Client: The target is the MH1 domain of human Mothers against decapentaplegic homolog 6.

Target sequence: AALEPAGGGRSREARSRLLLLEQELKTVTYSLLKRLKERSLDTLLEAVESRGGVPGGCVLVPRADLRLGGQPAPPQLLLGRLFRWPDLQHAVELKPLCGCHSFAAAADGPTVCCNPYHFSRLCGPESP

Starting minibinder: SEEEKEEEENLKRAMAAFFLAGFYIKVNGRDLESAADIVVDFMVENVPEKMIERFRKEGEKFAGDPLLGKLGKEVMKRYYRVIAELKNQ

Here is the predicted structure of the unmutated complex.
């Protein structure tokens, strides 16, 4: 088989990304949403239904609890990617808003806010 | 009760999964059926049958949305198909 199949590289990459995104949806549904309690669920639902018009309070979750393919999967990255930015690659692209728990919290602390409307996405230096 | 709290929470989790699946399709151009299956699997496993009418009614609030309306109908159709199959085993 050729190492550089025409179109196949993009096709295979697109298919691999589709499978990863499906796995992320399953992970968020079964691992993250399943642990949220009523107040957090109400907050998240209002934020996403209003598309950020009513962002609400923090939705706090343990930082280290999610895994995708054996790798840590930061909750704010997954919800940010699934609700707002499908091309979001890394959690370091996200900047918590100053009123968010994650703004003041230590980067290695036990909890993180995963409310997708409590973050802005950093524009790289190439986008001034 | 504790059981009633968990049931209410699972209904809300199903609603969140529904919106997540809807945004996922809209943004990524994904297969409606695959997204519906994820929501349905969660509902079959976690949401008591007695609460499914509430899920359906909440989803009807979005019937006017071109995508969420279609997703809601697909979720309900597939849910009842799965339930019927399980009851026939």
């Amino acid at each position: 088989a050729a190492l550089e199949p025409a179109g196949g590289g993009r096709s295979r990459e697109a298919r691999s990304r589709l499978l990863l995104l499906e796995q992320e949806l399953k992970t968020v549904t079964y691992s993250l949403l399943k642990r949220l309690k009523e107040r957090s669920l109400d907050t998240l639902l209002e934020a996403v239904e209003s598309r950020g018009g009513v962002p609400g309070g923090c939705v706090l979750v343990p930082r280290a609890d999610l895994r995708l393919g054996g790798q840590p999967a930061p909750p704010q990255l997954l919800l940010g990617r699934l609700f707002r930015w499908p091309d979001l690659q890394h959690a370091v692209e996200l900047k918590p808003l100053c009123g968010c728990h994650s703004f003041a919290a230590a980067a290695d602390g036990p909890t993180v806010c995963c409310n997708p409307y409590h973050f802005s996405r950093l524009c790289g230096p190439e986008s001034p | 009760s504790e059981e009633e709290k968990e049931e209410e929470e699972n209904l809300k989790r199903a609603m969140a999964a529904f919106f997540l699946a809807g945004f996922y399709i809209k943004v990524n151009g994904r297969d409606l059926e695959s997204a519906a299956d994820i929501v349905v699997d969660f509902m079959v496993e976690n949401v008591p049958e007695k609460m499914i009418e509430r899920f359906r009614k909440e989803g009807e609030k979005f019937a006017g949305d071109p995508l969420l309306g279609k997703l809601g109908k697909e979720v309900m159709k597939r849910y009842y198909r799965v339930i019927a199959e399980l009851k026939n085993q």

Consultant: Every structure and binding outcome here comes from prediction, not measurement.

Client: Hypothetically, would R13D make the binder worse at binding the target, or better?

Consultant: Far worse, by prediction. Binder R13 hydrogen-bonds to the backbone of target L33, K34 and L36, and with aspartate there is no reliable bound structure. A short, acidic side chain presumably cannot replace arginine's reach and hydrogen-bond donors.

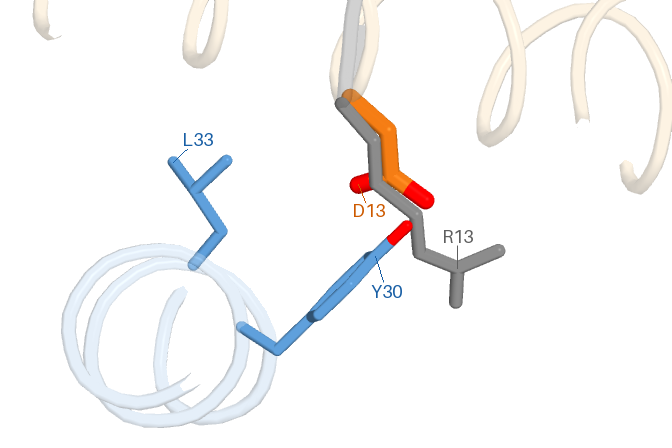
R13D near target Y30 and L33, with the old binder laid onto the new pose (old side chain gray, new one orange, target residues blue). Only one of the repeated predictions is pictured each time, with dashes for its possible hydrogen bonds; the description keeps to bonds found in a majority of the models.

Client: Say we engineer D41F into the binder. Gain, loss, or no real change?

Consultant: A large predicted loss. Binder D41 only grazes target Y30, yet the mutant cannot be placed with confidence. So slight a contact doesn't explain the drop.

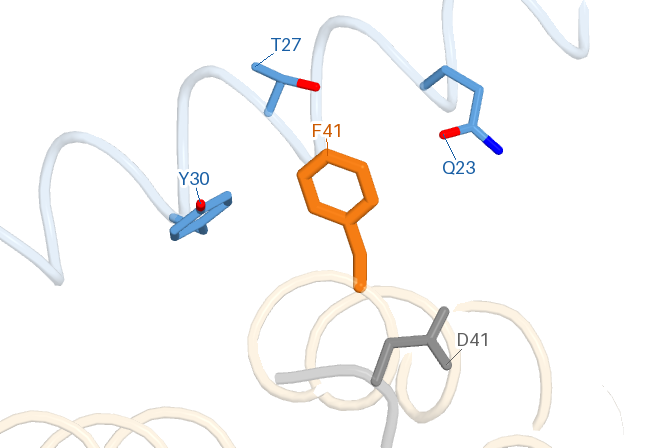
D41F with target Q23, T27 and Y30.

Client: Does F19V+V27F+I38W make it a weaker binder?

Consultant: Yes, it is predicted to be far weaker, with no dependable pose. Originally, binder F19 rests on target L45, V48 and E49, binder V27 on target P86, and binder I38 on target E22, L25 and K26. Shrinking one side chain while enlarging two may spoil the fit, but no single mutation can be blamed.

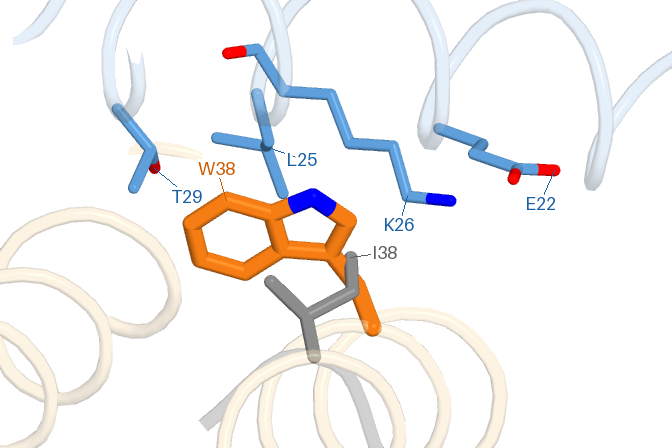
I38W with target E22, L25, K26 and T29.

Client: Would E9H make binding worse or better?

Consultant: Worse, as modelled. Histidine keeps the hydrogen bond to the backbone of target E38 and adds one to that of L36, but loses target L41. Nearby, binder K12 comes away from target L41 and L45, so lost packing may outweigh the new bond.

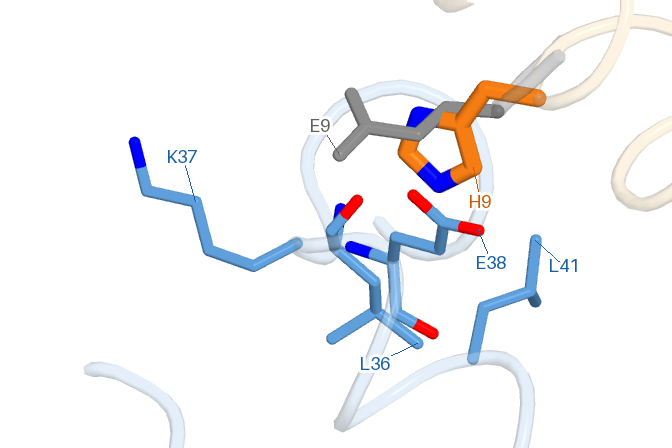
E9H with target L36, K37, E38 and L41.

Client: Say we put in E9Q instead. Gain, loss, or no real change?

Consultant: A large computed loss. Binder E9 lies against target K37, E38 and L41, whereas the glutamine variant finds no convincing placement. The negative charge may matter in this design, perhaps because target K37 is close.

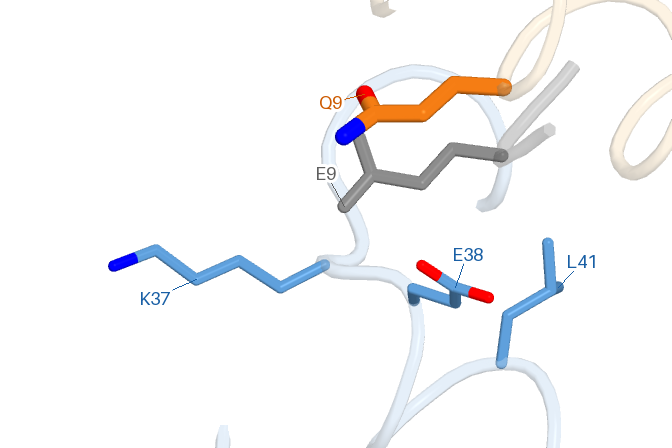
E9Q with target K37, E38 and L41.

Client: Does R13L+M15V+L20I weaken binding?

Consultant: Yes, greatly in the prediction, so the start remains the best design so far. Leucine cannot make the side-chain hydrogen bonds of binder R13. Binder M15, which touches target L45, and binder L20, among target L25, V28, L82 and F83, both become beta-branched, which generally suits helices less. The new pose is uncertain, and these effects can't be separated.

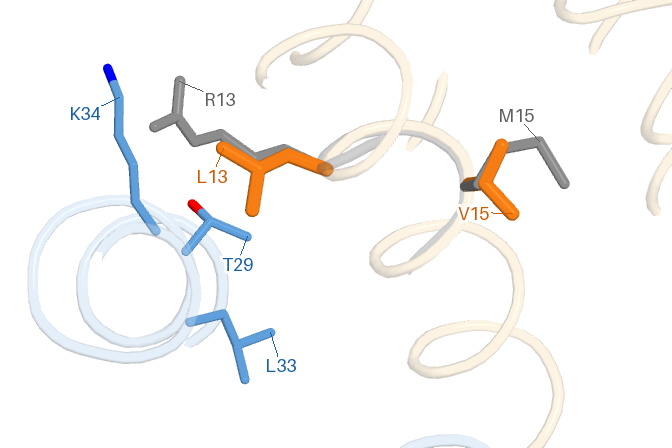
R13L+M15V near target T29, L33 and K34, with the old binder laid onto the new pose.

Client: Hypothetically, is binding worse or better with R30W?

Consultant: Probably worse, the prediction suggests. Binder R30, in a loop, hydrogen-bonds to the backbone of target R17 and L18. Tryptophan lies against target E22 and L25 instead, and the binder shifts, a trade that may not repay the lost bonds.

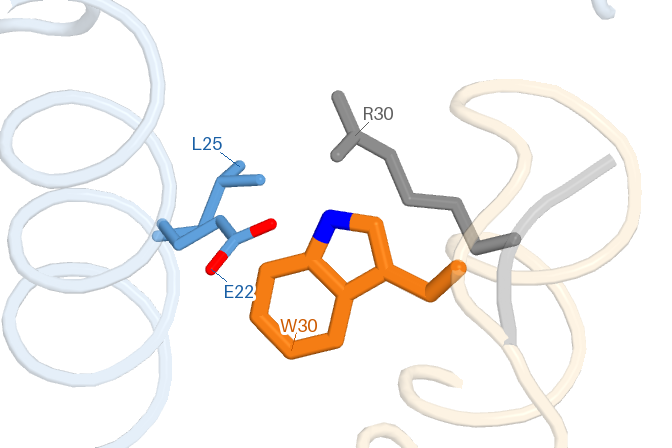
R30W near target E22 and L25, with the old binder laid onto the new pose.

Client: Suppose we introduce A16L. Gain, loss, or no real change?

Consultant: A large predicted gain. On the binder's first helix, A16 reaches target L33 and L45, while leucine also reaches L41 and L44. It likely fills hydrophobic space that alanine leaves empty. This becomes the best design so far.

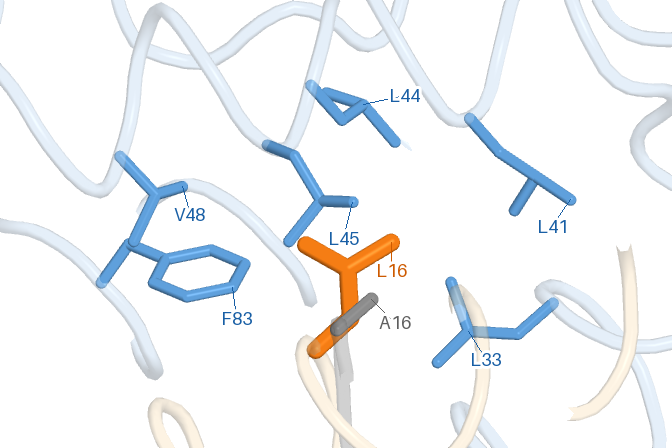
A16L with target L33, L41, L44 and L45.

Client: On top of that, does F23R make it a weaker binder?

Consultant: No, it is expected to be a stronger one. Binder F23 sits against target V48 and F83. Arginine keeps F83, adds target L82 and hydrogen-bonds to its backbone, while binder Y24 gains a hydrogen bond to target T29. Arginine's long stem apparently preserves packing while its tip adds a polar anchor. F23R is carried forward with A16L.

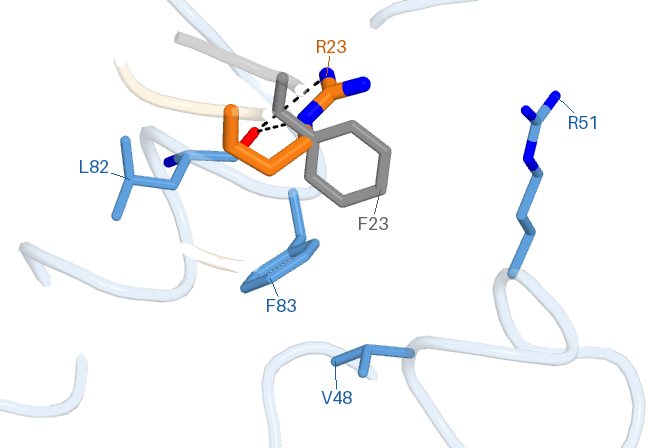
F23R with target V48, L82 and F83.

Client: Would Y24H+I38M+L86E leave binding worse or better?

Consultant: Worse, as computed, so these are dropped. Binder H24 touches target L21 and L25 but lacks tyrosine's contact with target L82 and hydrogen bond to T29. Binder I38 sits against target L25 and T29, whereas methionine only brushes L25 and Y30. Binder position 86 has no lasting target contact either way. The first two mutations are likelier causes, though neither is isolated.

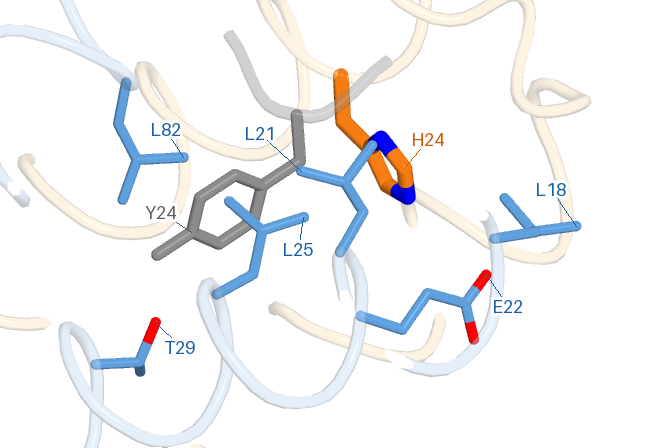
Y24H with target L21, L25, T29 and L82.

Client: Say we build in F19L+N28Y+R30L. Gain, loss, or no real change?

Consultant: A predicted gain. Binder N28 hardly reaches target L82, but tyrosine nestles among target L21, L25, L68, R81 and L82 and hydrogen-bonds to R81. Binder L30 gives up arginine's salt bridge to target E22 and rests on L21 and E22. Binder L19 only skims target L45, V48 and E49, where phenylalanine sits more closely. The added packing plausibly outweighs the losses, but credit belongs to the set, and all three enter the best design so far.

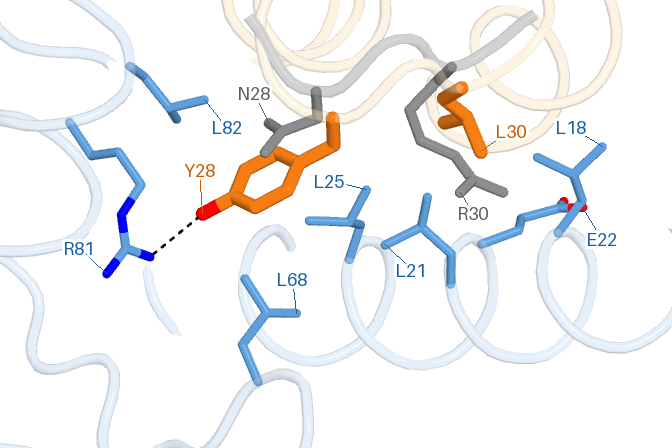
N28Y+R30L with target L21, E22, L25, L68, R81 and L82.

Client: Does L16V weaken that design?

Consultant: No, predicted binding is about unchanged. Valine holds on to target L33 and L45 and loses L44, so a somewhat smaller hydrophobic side chain seems sufficient here. The binder keeps L16.

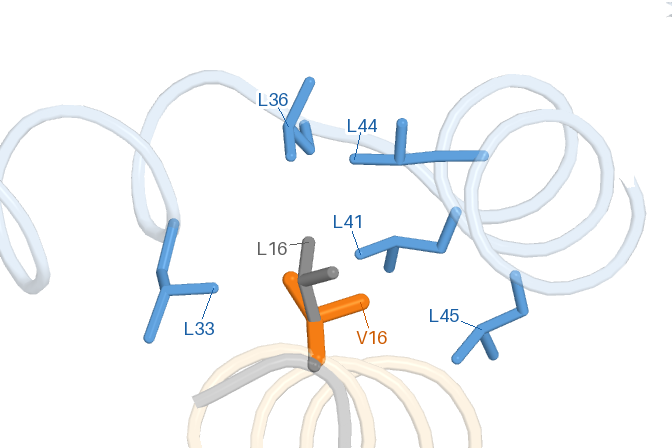
L16V with target L33, L44 and L45.

Client: Would S34Y make binding worse or better?

Consultant: Neither, as modelled. On the binder's second helix, S34 hydrogen-bonds to target E22. Tyrosine loses that bond but lies against target L18 and E22, apparently an even trade. Serine stays.

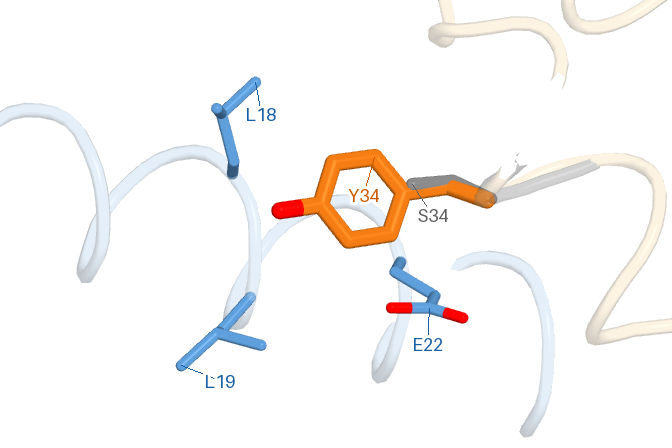
S34Y with target L18, L19 and E22.

Client: Suppose the mutation is L16F. Gain, loss, or no real change?

Consultant: No real change is predicted. Phenylalanine keeps leucine's contacts and extends to target L36, L79 and F83. The pocket seems to accept a ring without rewarding it, so leucine remains.

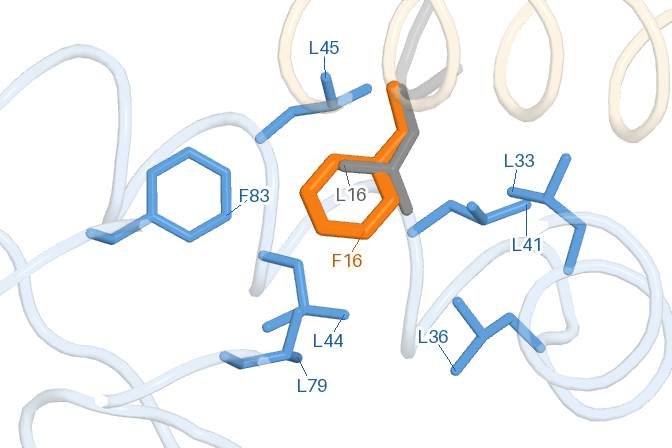
L16F with target L33, L36, L44, L45, L79 and F83.

Client: Does K5Y+V27R+L30Y make it a weaker binder?

Consultant: Yes, weaker by prediction. Binder position 5 only grazes target E38 either way. Binder R27 loses valine's contact with target R81 and hydrogen-bonds to target S127, while binder Y30 bonds to the backbone of target L21 and E22, where leucine simply rests. However, the hydrogen bonds from binder Y28 to target R81 and from binder S34 to target E22 disappear. Disturbing these neighbours may be the cost, and the set is not kept.

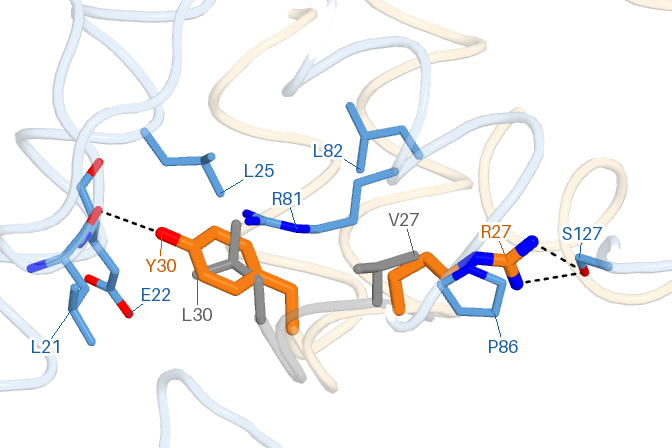
V27R+L30Y with target L21, E22, R81, P86 and S127.

Client: Hypothetically, would E9Q+Y28W+D41V be worse or better?

Consultant: Neither, by prediction, so the best design so far stands. Binder Q9 retains glutamate's packing against target E38 and L41 and its backbone hydrogen bond. Binder W28 swaps target L21 for L78 and loses the bond to R81, and binder V41 loses aspartate's salt bridge to target K26. E9Q alone is very damaging in the earlier step, so either the improved interface or the accompanying mutations may cushion it.

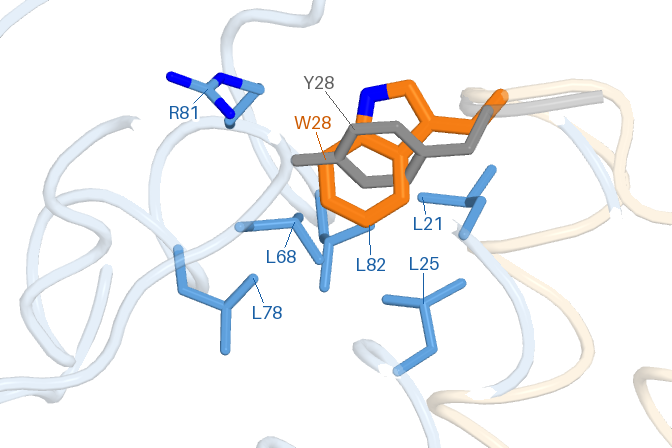
Y28W with target L21, L25, L68, L78, R81 and L82.

Client: Say we engineer in L20M. Gain, loss, or no real change?

Consultant: No real change in computed binding. Binder L20 touches target F83, and methionine adds target T29, L32, L79 and L82. The cost of ordering a flexible side chain may offset the wider contact. Leucine stays.

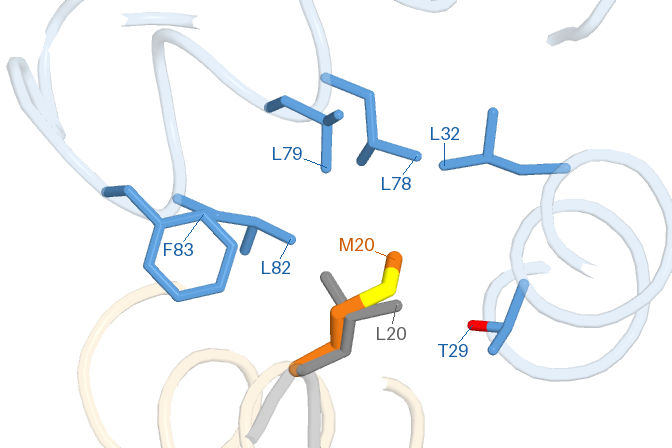
L20M with target T29, L32, L79, L82 and F83.

Client: Which design ranks best overall?

Consultant: The one carrying A16L+F19L+F23R+N28Y+R30L. It is predicted to bind far better than the start, with a confidently modelled interface.

Its sequence: SEEEKEEEENLKRAMLAFLLAGRYIKVYGLDLESAADIVVDFMVENVPEKMIERFRKEGEKFAGDPLLGKLGKEVMKRYYRVIAELKNQ

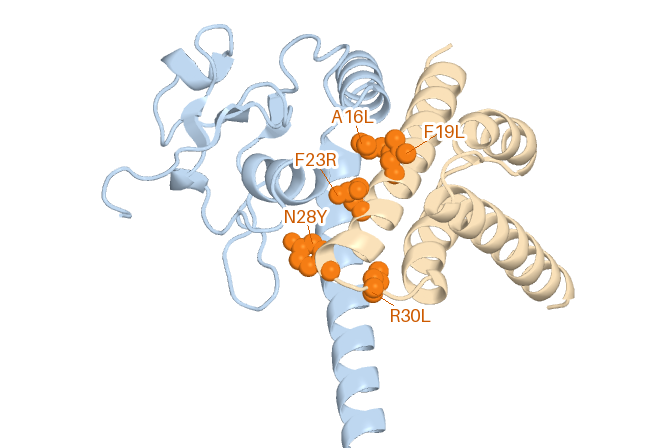
The whole final complex, with the target pale blue, the binder pale orange and side chains that differ from the start as orange spheres.

Client: So what does this target want from a binder?

Consultant: The predictions favor hydrophobic packing against its leucine-rich helices, secured by hydrogen bonds. Binder position 16 prefers a nonpolar side chain larger than alanine against target L33 and L45, with valine, leucine and phenylalanine about equal in the best design. Arginine suits binder positions 13 and 23, where it reaches the target backbone. Binder Y28, facing target L25, L68, R81 and L82, is favored together with binder L19 and L30, and tryptophan appears tolerable in its place. Binder Y24, V27 and I38 look worth keeping, although they change only in combinations.

The predictions disfavor replacing binder R13 and, at least in the starting design, the mutations E9H, E9Q and D41F. Large aromatics at binder position 30 are suspect, on less certain evidence. Once the site is adequately packed, reaching more target residues from binder position 16, 20 or 34 brings no further predicted gain.